# Designing a minibinder against TsaE

The target is the tRNA threonylcarbamoyladenosine biosynthesis protein TsaE from Flavobacteriaceae.

Target sequence: MKERFELQRLEEIANTVIHTASSKIICLYGPMGAGKTTLVKAIIKSLGGIDRGNSPTFSLVNEYHDANGQVLAYHFDFYRIDHIDEVLDLGFEDYLYSGAWVFIEWPEKVEELLDVGFDRIHLQIIDENTRAIEFFPS

Starting binder sequence: NPRYTEEDLDELYKEVQEAEERYDEAKANVKGAEGEEDYIERKAELKEAVGELRDAYREYRFVKARLEAQNQ

Modelled complex:
């Protein structure tokens, strides 16, 4: 998928990602404010994810469950990490092999650790209400 | 009696620190690469250093969790 979209179409974009994904591991690239977090939340919601707020302020990972209480997805945001050892101490590789969906913001920070197949989303800001998305299934 | 000790954990942490030093050196070497062939070679060395650091952290985390369970 390669297109420009207004933010009001975000659910449609999320559904397209879900139906065309070749991996449950999805890396999101783009500048601050491009809508990466908003898109991840839209995708998780479309997957049937429910999160009742176990998201500490400094957590590197947020966990989402389905209606049956099973883990559906993990959402990593590596914007604030300074050293790869923070990610290794977390046991990041265990999440990659969990079988859940894994969404990774700022994957550049952990490029060396990504030794599995993953899909890529690139978001760009066109203007206040418009984004460009490129989706690369692996 | 506990299977692991604080001394075991300290030893493993020293191994993590040594692996971190090798990782930092390998990463800096990639930045200093000259030409495509040198870059590819140094990236391979970095990949090996990452693997070693990951393994060291995995063992450290395993022993740490066991010690915490013993001391809770």
């Amino acid at each position: 998928m390669k297109e420009r979209f207004e933010l009001q179409r975000l659910e449609e974009i999320a559904n397209t990602v879900i139906h065309t994904a070749s991996s449950k591991i999805i890396c999101l690239y783009g500048p601050m404010g491009a809508g990466k977090t908003t898109l991840v939340k839209a995708i998780i919601k479309s997957l049937g994810g429910i999160d009742r707020g176990n998201s500490p302020t400094f957590s590197l990972v947020n966990e989402y469950h389905d209606a049956n209480g099973q883990v559906l997805a993990y959402h990593f945001d590596f914007y604030r990490i300074d050293h790869i050892d923070e990610v290794l101490d977390l046991g990041f590789e265990d999440y990659l092999y969990s079988g859940a969906w894994v969404f990774i913001e700022w994957p550049e920070k952990v490029e060396e650790l990504l030794d599995v197949g993953f899909d890529r989303i690139h978001l760009q800001i066109i203007d206040e209400n418009t984004r460009a998305i490129e989706f690369f299934p692996s | 009696n506990p299977r692991y000790t604080e001394e075991d954990l300290d030893e493993l942490y020293k191994e993590v620190q040594e692996a971190e030093e090798r990782y930092d050196e390998a990463k800096a070497n990639v930045k200093g690469a000259e030409g495509e062939e040198d870059y590819i070679e140094r990236k391979a060395e970095l990949k090996e250093a990452v693997g070693e650091l990951r393994d060291a952290y995995r063992e450290y985390r395993f022993v740490k969790a066991r010690l915490e369970a013993q001391n809770q």

All structures and outcomes here are computed, and none has been tested by experiment.

## Round 1

What does E20R, in the binder's first helix, do? The modelled interaction gets much stronger, and this design becomes the template for further replacements. The starting binder has no reliable placement, whereas R20 lies against target H83 and D85, hydrogen-bonding to the histidine and forming a salt bridge with the aspartate. Reversing the charge plausibly turns repulsion from D85 into attraction.

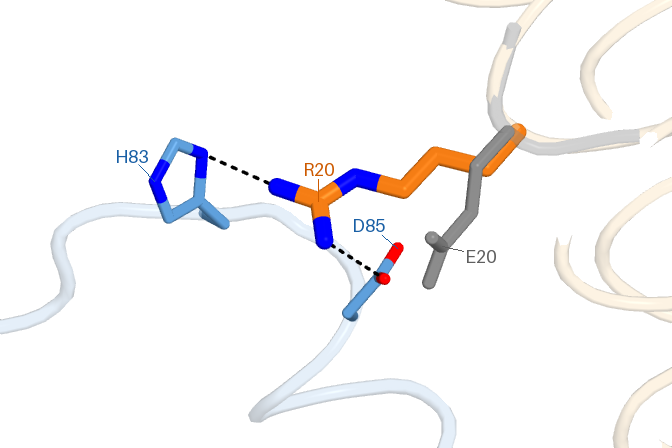
E20R beside target H83 and D85, with the old side chain gray, the new one orange and target residues blue. Throughout, dashed lines are the polar contacts of just the one model drawn; the text follows the consensus of the predictions, so the two can differ.

## Round 2

How does R61G fare in the second helix? It is predicted to be very damaging. R61 rests on target D89, hydrogen-bonds to its backbone and pairs with D94. Glycine offers no side chain for this and may also loosen the helix. No convincing complex emerges, so R61 stays.

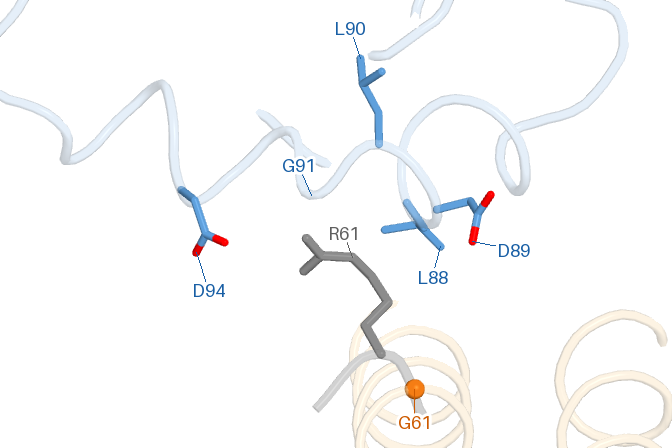
R61G with target L88, D89, L90, G91 and D94.

## Round 3

And R54H, two turns earlier? The calculation strongly disfavors it. R54 lies against target L88 and E93 and forms salt bridges with E93 and D115. Histidine, shorter and mostly neutral, probably cannot span these acids. The binder's placement becomes uncertain, and the template stands.

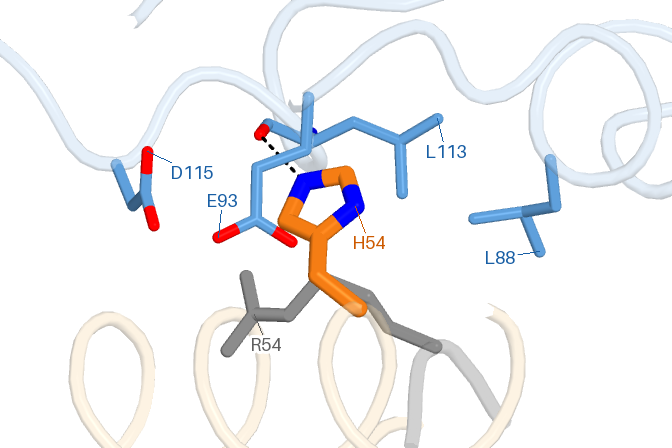
R54H amid target L88, E93, L113 and D115.

## Round 4

What about R54L? This design is predicted to bind more weakly and is set aside. Leucine still touches target L88 and E93 but cannot form salt bridges, a likely cost. Elsewhere, binder Y23 gains contact with target E112, and R61 moves its hydrogen bond from the backbone of target D89 to that of L88.

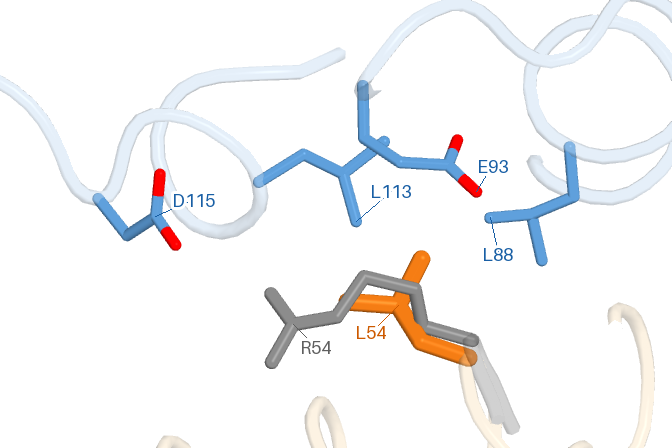
R54L with target L88, E93, L113 and D115.

## Round 5

Does L46M, in the second helix, matter? It is computed to be favorable and joins the template. Either side chain only grazes target E112, so local contacts do not explain the gain. Farther away, binder R61 trades its hydrogen bond to the target D89 backbone for a salt bridge with E93, which may contribute.

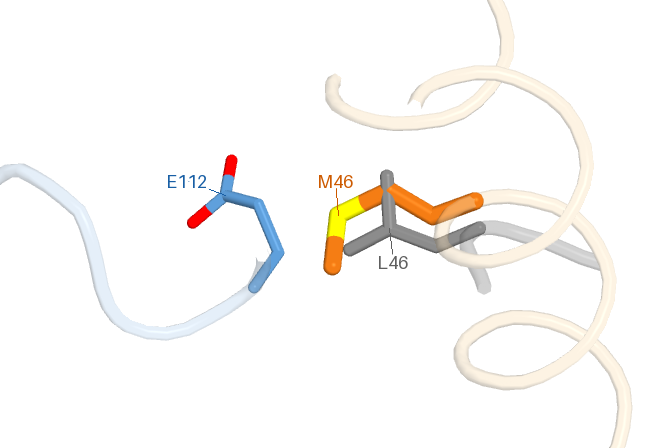
L46M next to target E112.

## Round 6

What happens with R20H and R54E together? The modelled interaction gets far weaker, and neither is kept. The arginines pair with target D85 and D115 respectively, and without them no dependable complex forms. E54 would also bring negative charge to an acidic patch, though the two effects cannot be separated.

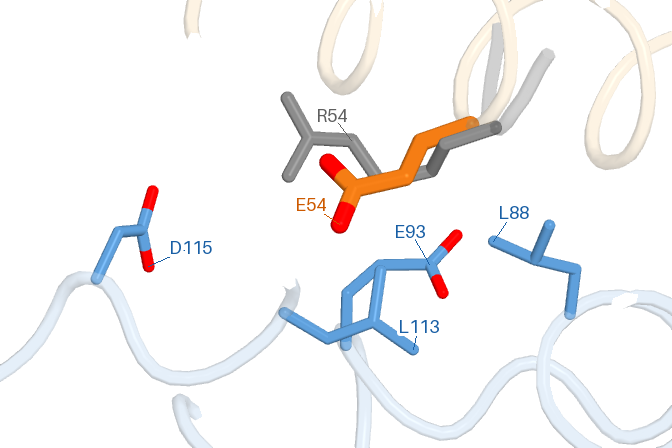
R54E among target L88, E93, L113 and D115.

## Round 7

Where does R20Q lead on its own? It is computed to be highly unfavorable, so R20 remains. Glutamine can hydrogen-bond but cannot form arginine's salt bridge with target D85, and the binder loses its defined position. Merely avoiding a negative charge here appears insufficient.

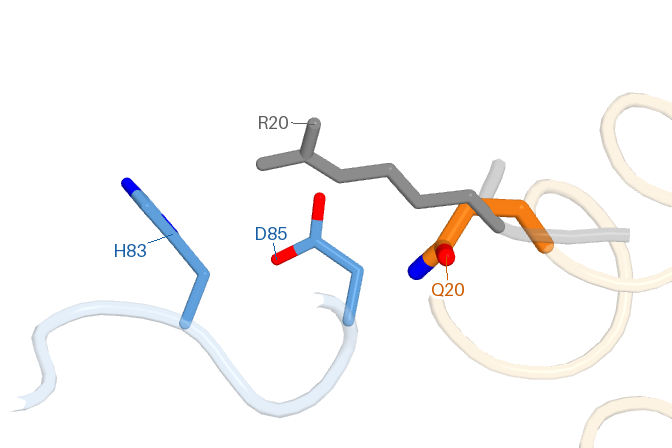
R20Q beside target H83 and D85.

## Round 8

How do R20W and R54K combine? The pair is predicted to be severely damaging and is dropped, with no trustworthy placement found. Tryptophan gives up the charge facing target D85, while lysine keeps a shorter-reaching one near D115. Losing R20 could suffice, so this says little about lysine itself.

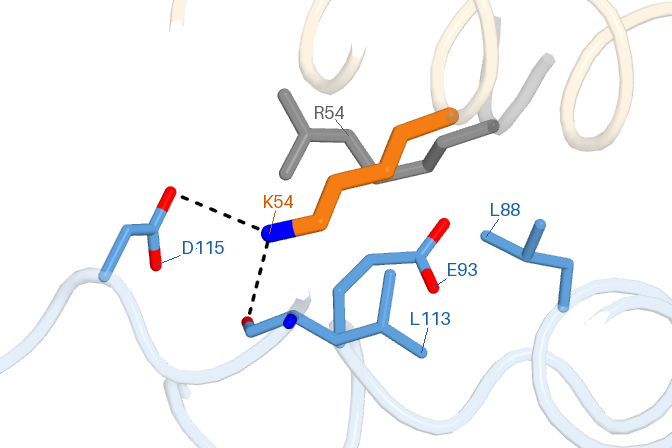
R54K with target L88, E93, L113 and D115.

## Round 9

What follows from D24E and K27R in the first helix? Much weaker binding is predicted, and the template is unchanged. Binder D24 hydrogen-bonds to target H83, and K27 pairs with target E112. Neither new residue holds a steady contact, and R20 stops leaning on H83. Both charges are preserved, so side-chain length or shape probably matters in at least one position.

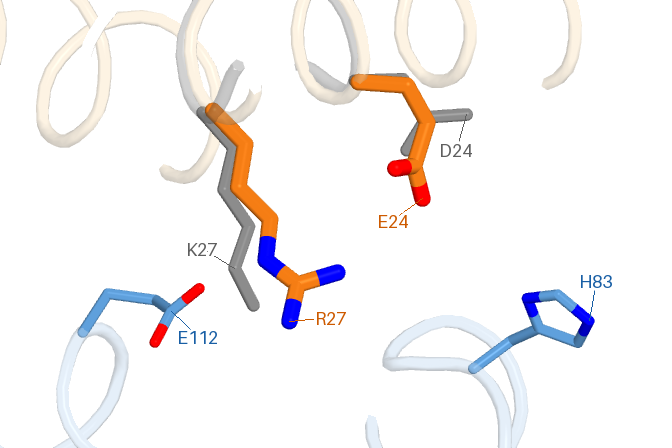
D24E and K27R near target H83 and E112.

## Round 10

Does Y57W, in the second helix, change anything? It is predicted to be tolerated, with essentially no difference, and tyrosine stays. Both residues hydrogen-bond to target D85 and cover D85, L88 and D89. An aromatic ring carrying a hydrogen-bond donor seems to serve in either form.

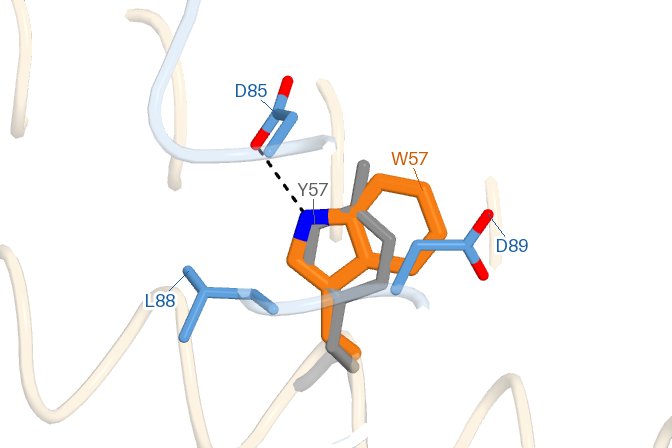
Y57W against target D85, L88 and D89.

## Round 11

What of D24Q with R61K? The calculation heavily disfavors the pair, which is discarded. In the template, D24 hydrogen-bonds to target H83, while R61 lies on target D89 and G91 and bridges E93 and D94. The variant has no settled placement. Lysine may bridge acids less well than arginine's broad tip, but D24Q could equally be responsible.

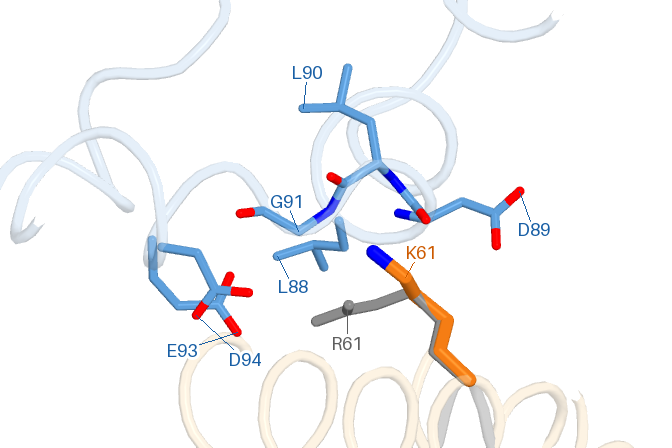
R61K, with the variant laid onto the earlier design's pose, beside target L88, D89, L90, G91, E93 and D94.

## Round 12

How does R54N compare? Predicted binding is about the same, and R54 is retained. Asparagine gives up the salt bridge to target D115 but still touches L88 and hydrogen-bonds to E93, while binder R61 loses its bridge to E93. The new hydrogen bond may compensate, suggesting that position 54 can do without positive charge.

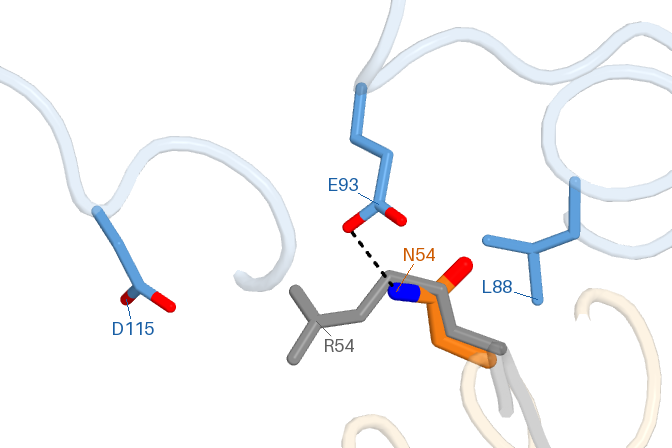
R54N with target L88, E93 and D115.

## Round 13

What does R54L do now that the template carries M46? The modelled interaction weakens sharply, and arginine stays. Leucine touches target L88, E93 and L113 but loses the bridge to D115. Binder R58 gains a salt bridge with target D94, while R20 slips off H83. Nonpolar contact apparently cannot replace a well-placed polar group here.

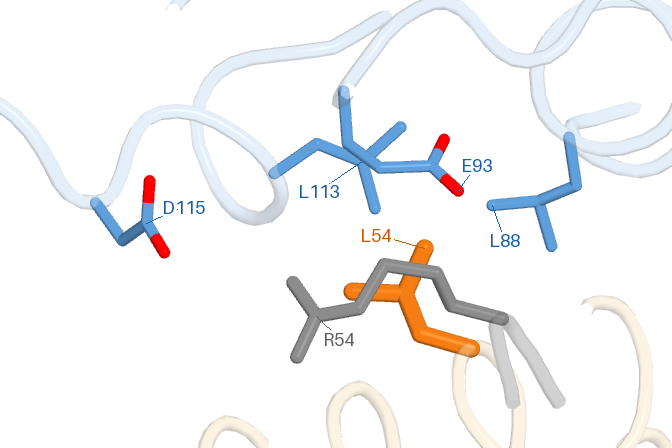
R54L amid target L88, E93, L113 and D115.

## Round 14

What if E15P, in the first helix, accompanies Y57W? The design is predicted to bind more tightly and becomes the template. W57 keeps tyrosine's contacts with target D85, L88 and D89, and neither residue at position 15 steadily touches the target. Since Y57W alone is neutral, P15 probably contributes, by itself or with W57, but the contacts do not show how.

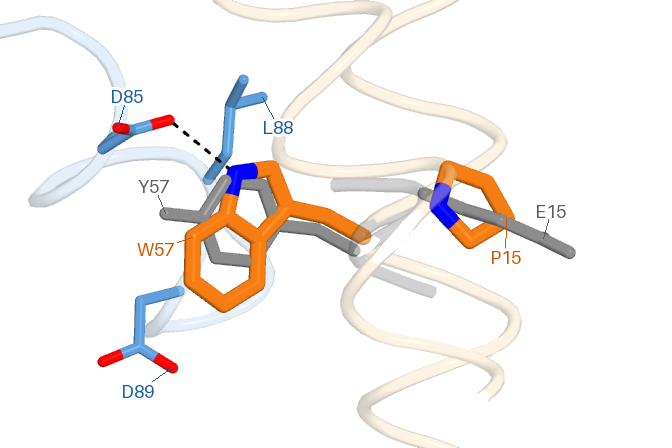
E15P and Y57W, with target D85, L88 and D89 drawn.

## Round 15

What comes of K27P and L53N, one in each helix? They are computed to be very unfavorable and are not carried forward. The binder no longer docks convincingly. Proline cannot make K27's salt bridge to target E112 and may distort the helix, while asparagine puts a polar group where L53 meets target L88. Either could account for the loss.

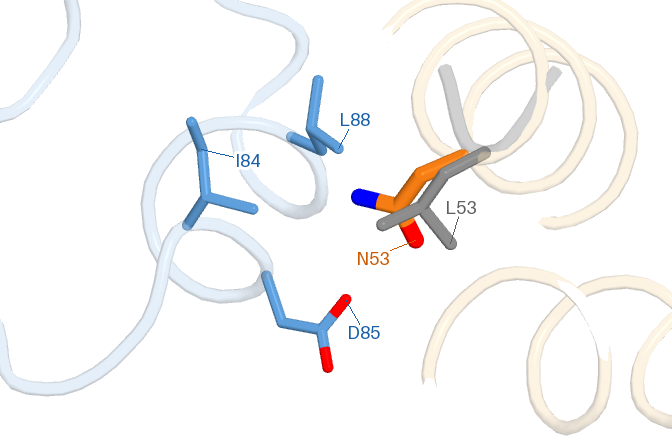
L53N, with the variant laid onto the earlier design's pose, near target I84, D85 and L88.

## Round 16

How do K43R and W57L fare in the second helix? Together they are predicted to be highly damaging, so the template holds. R43 turns a glancing contact with target E111 into a salt bridge. L57 still touches target D85 and L88 but loses the D85 hydrogen bond and the contact with D89. Binder R54 gains a bridge to target E93, while K27, R58 and R61 lose theirs to E112, E93 and D94 respectively. Removing the ring may shift the interface, though neither replacement is isolated.

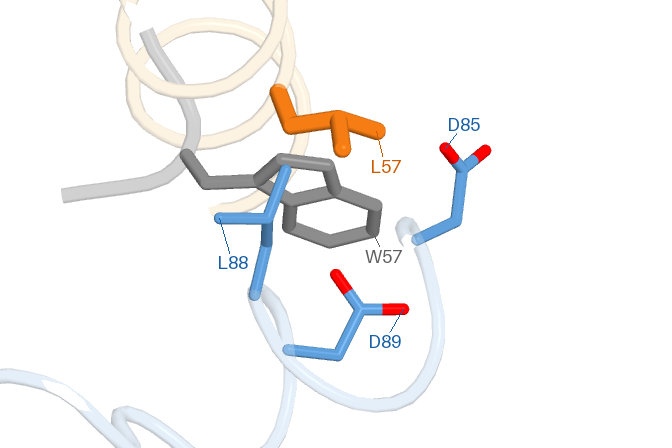
W57L against target D85, L88 and D89.

## What this target wants

The best design overall comes from round 14. It carries E15P, E20R, L46M and Y57W and is predicted to bind far more tightly than the start.

Final binder sequence: NPRYTEEDLDELYKPVQEARERYDEAKANVKGAEGEEDYIERKAEMKEAVGELRDAWREYRFVKARLEAQNQ

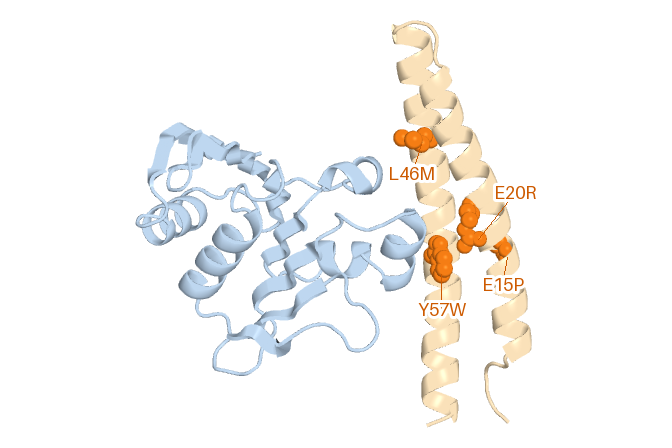
The final complex, with the target pale blue, the binder pale orange and side chains that differ from the start as orange spheres.

The predictions favor positive side chains arranged around an acidic target surface. The clearest cases are binder R20, facing target D85, and R61, reaching E93 and D94. Binder K27, K47 and R58 add salt bridges to target E112, D115 and E93 respectively. Position 54 favors arginine, which reaches target D115, or asparagine, which hydrogen-bonds to E93.

Between these charges, binder L53 and W57 cover target L88, and position 57 suits an aromatic donor, tyrosine or tryptophan, that can hydrogen-bond to target D85. Binder Y23, M46 and V50 gather around target E112, while D24 hydrogen-bonds to target H83.

The calculations argue against glutamate or glutamine at binder position 20, glycine at 61, and histidine or leucine at 54. Changes at 24, 27 and 53, and leucine at 57, are disfavored only in pairs, so those warnings are less certain. Even replacements that preserve charge deserve caution, since predicted binding here seems to depend on reach and shape as well.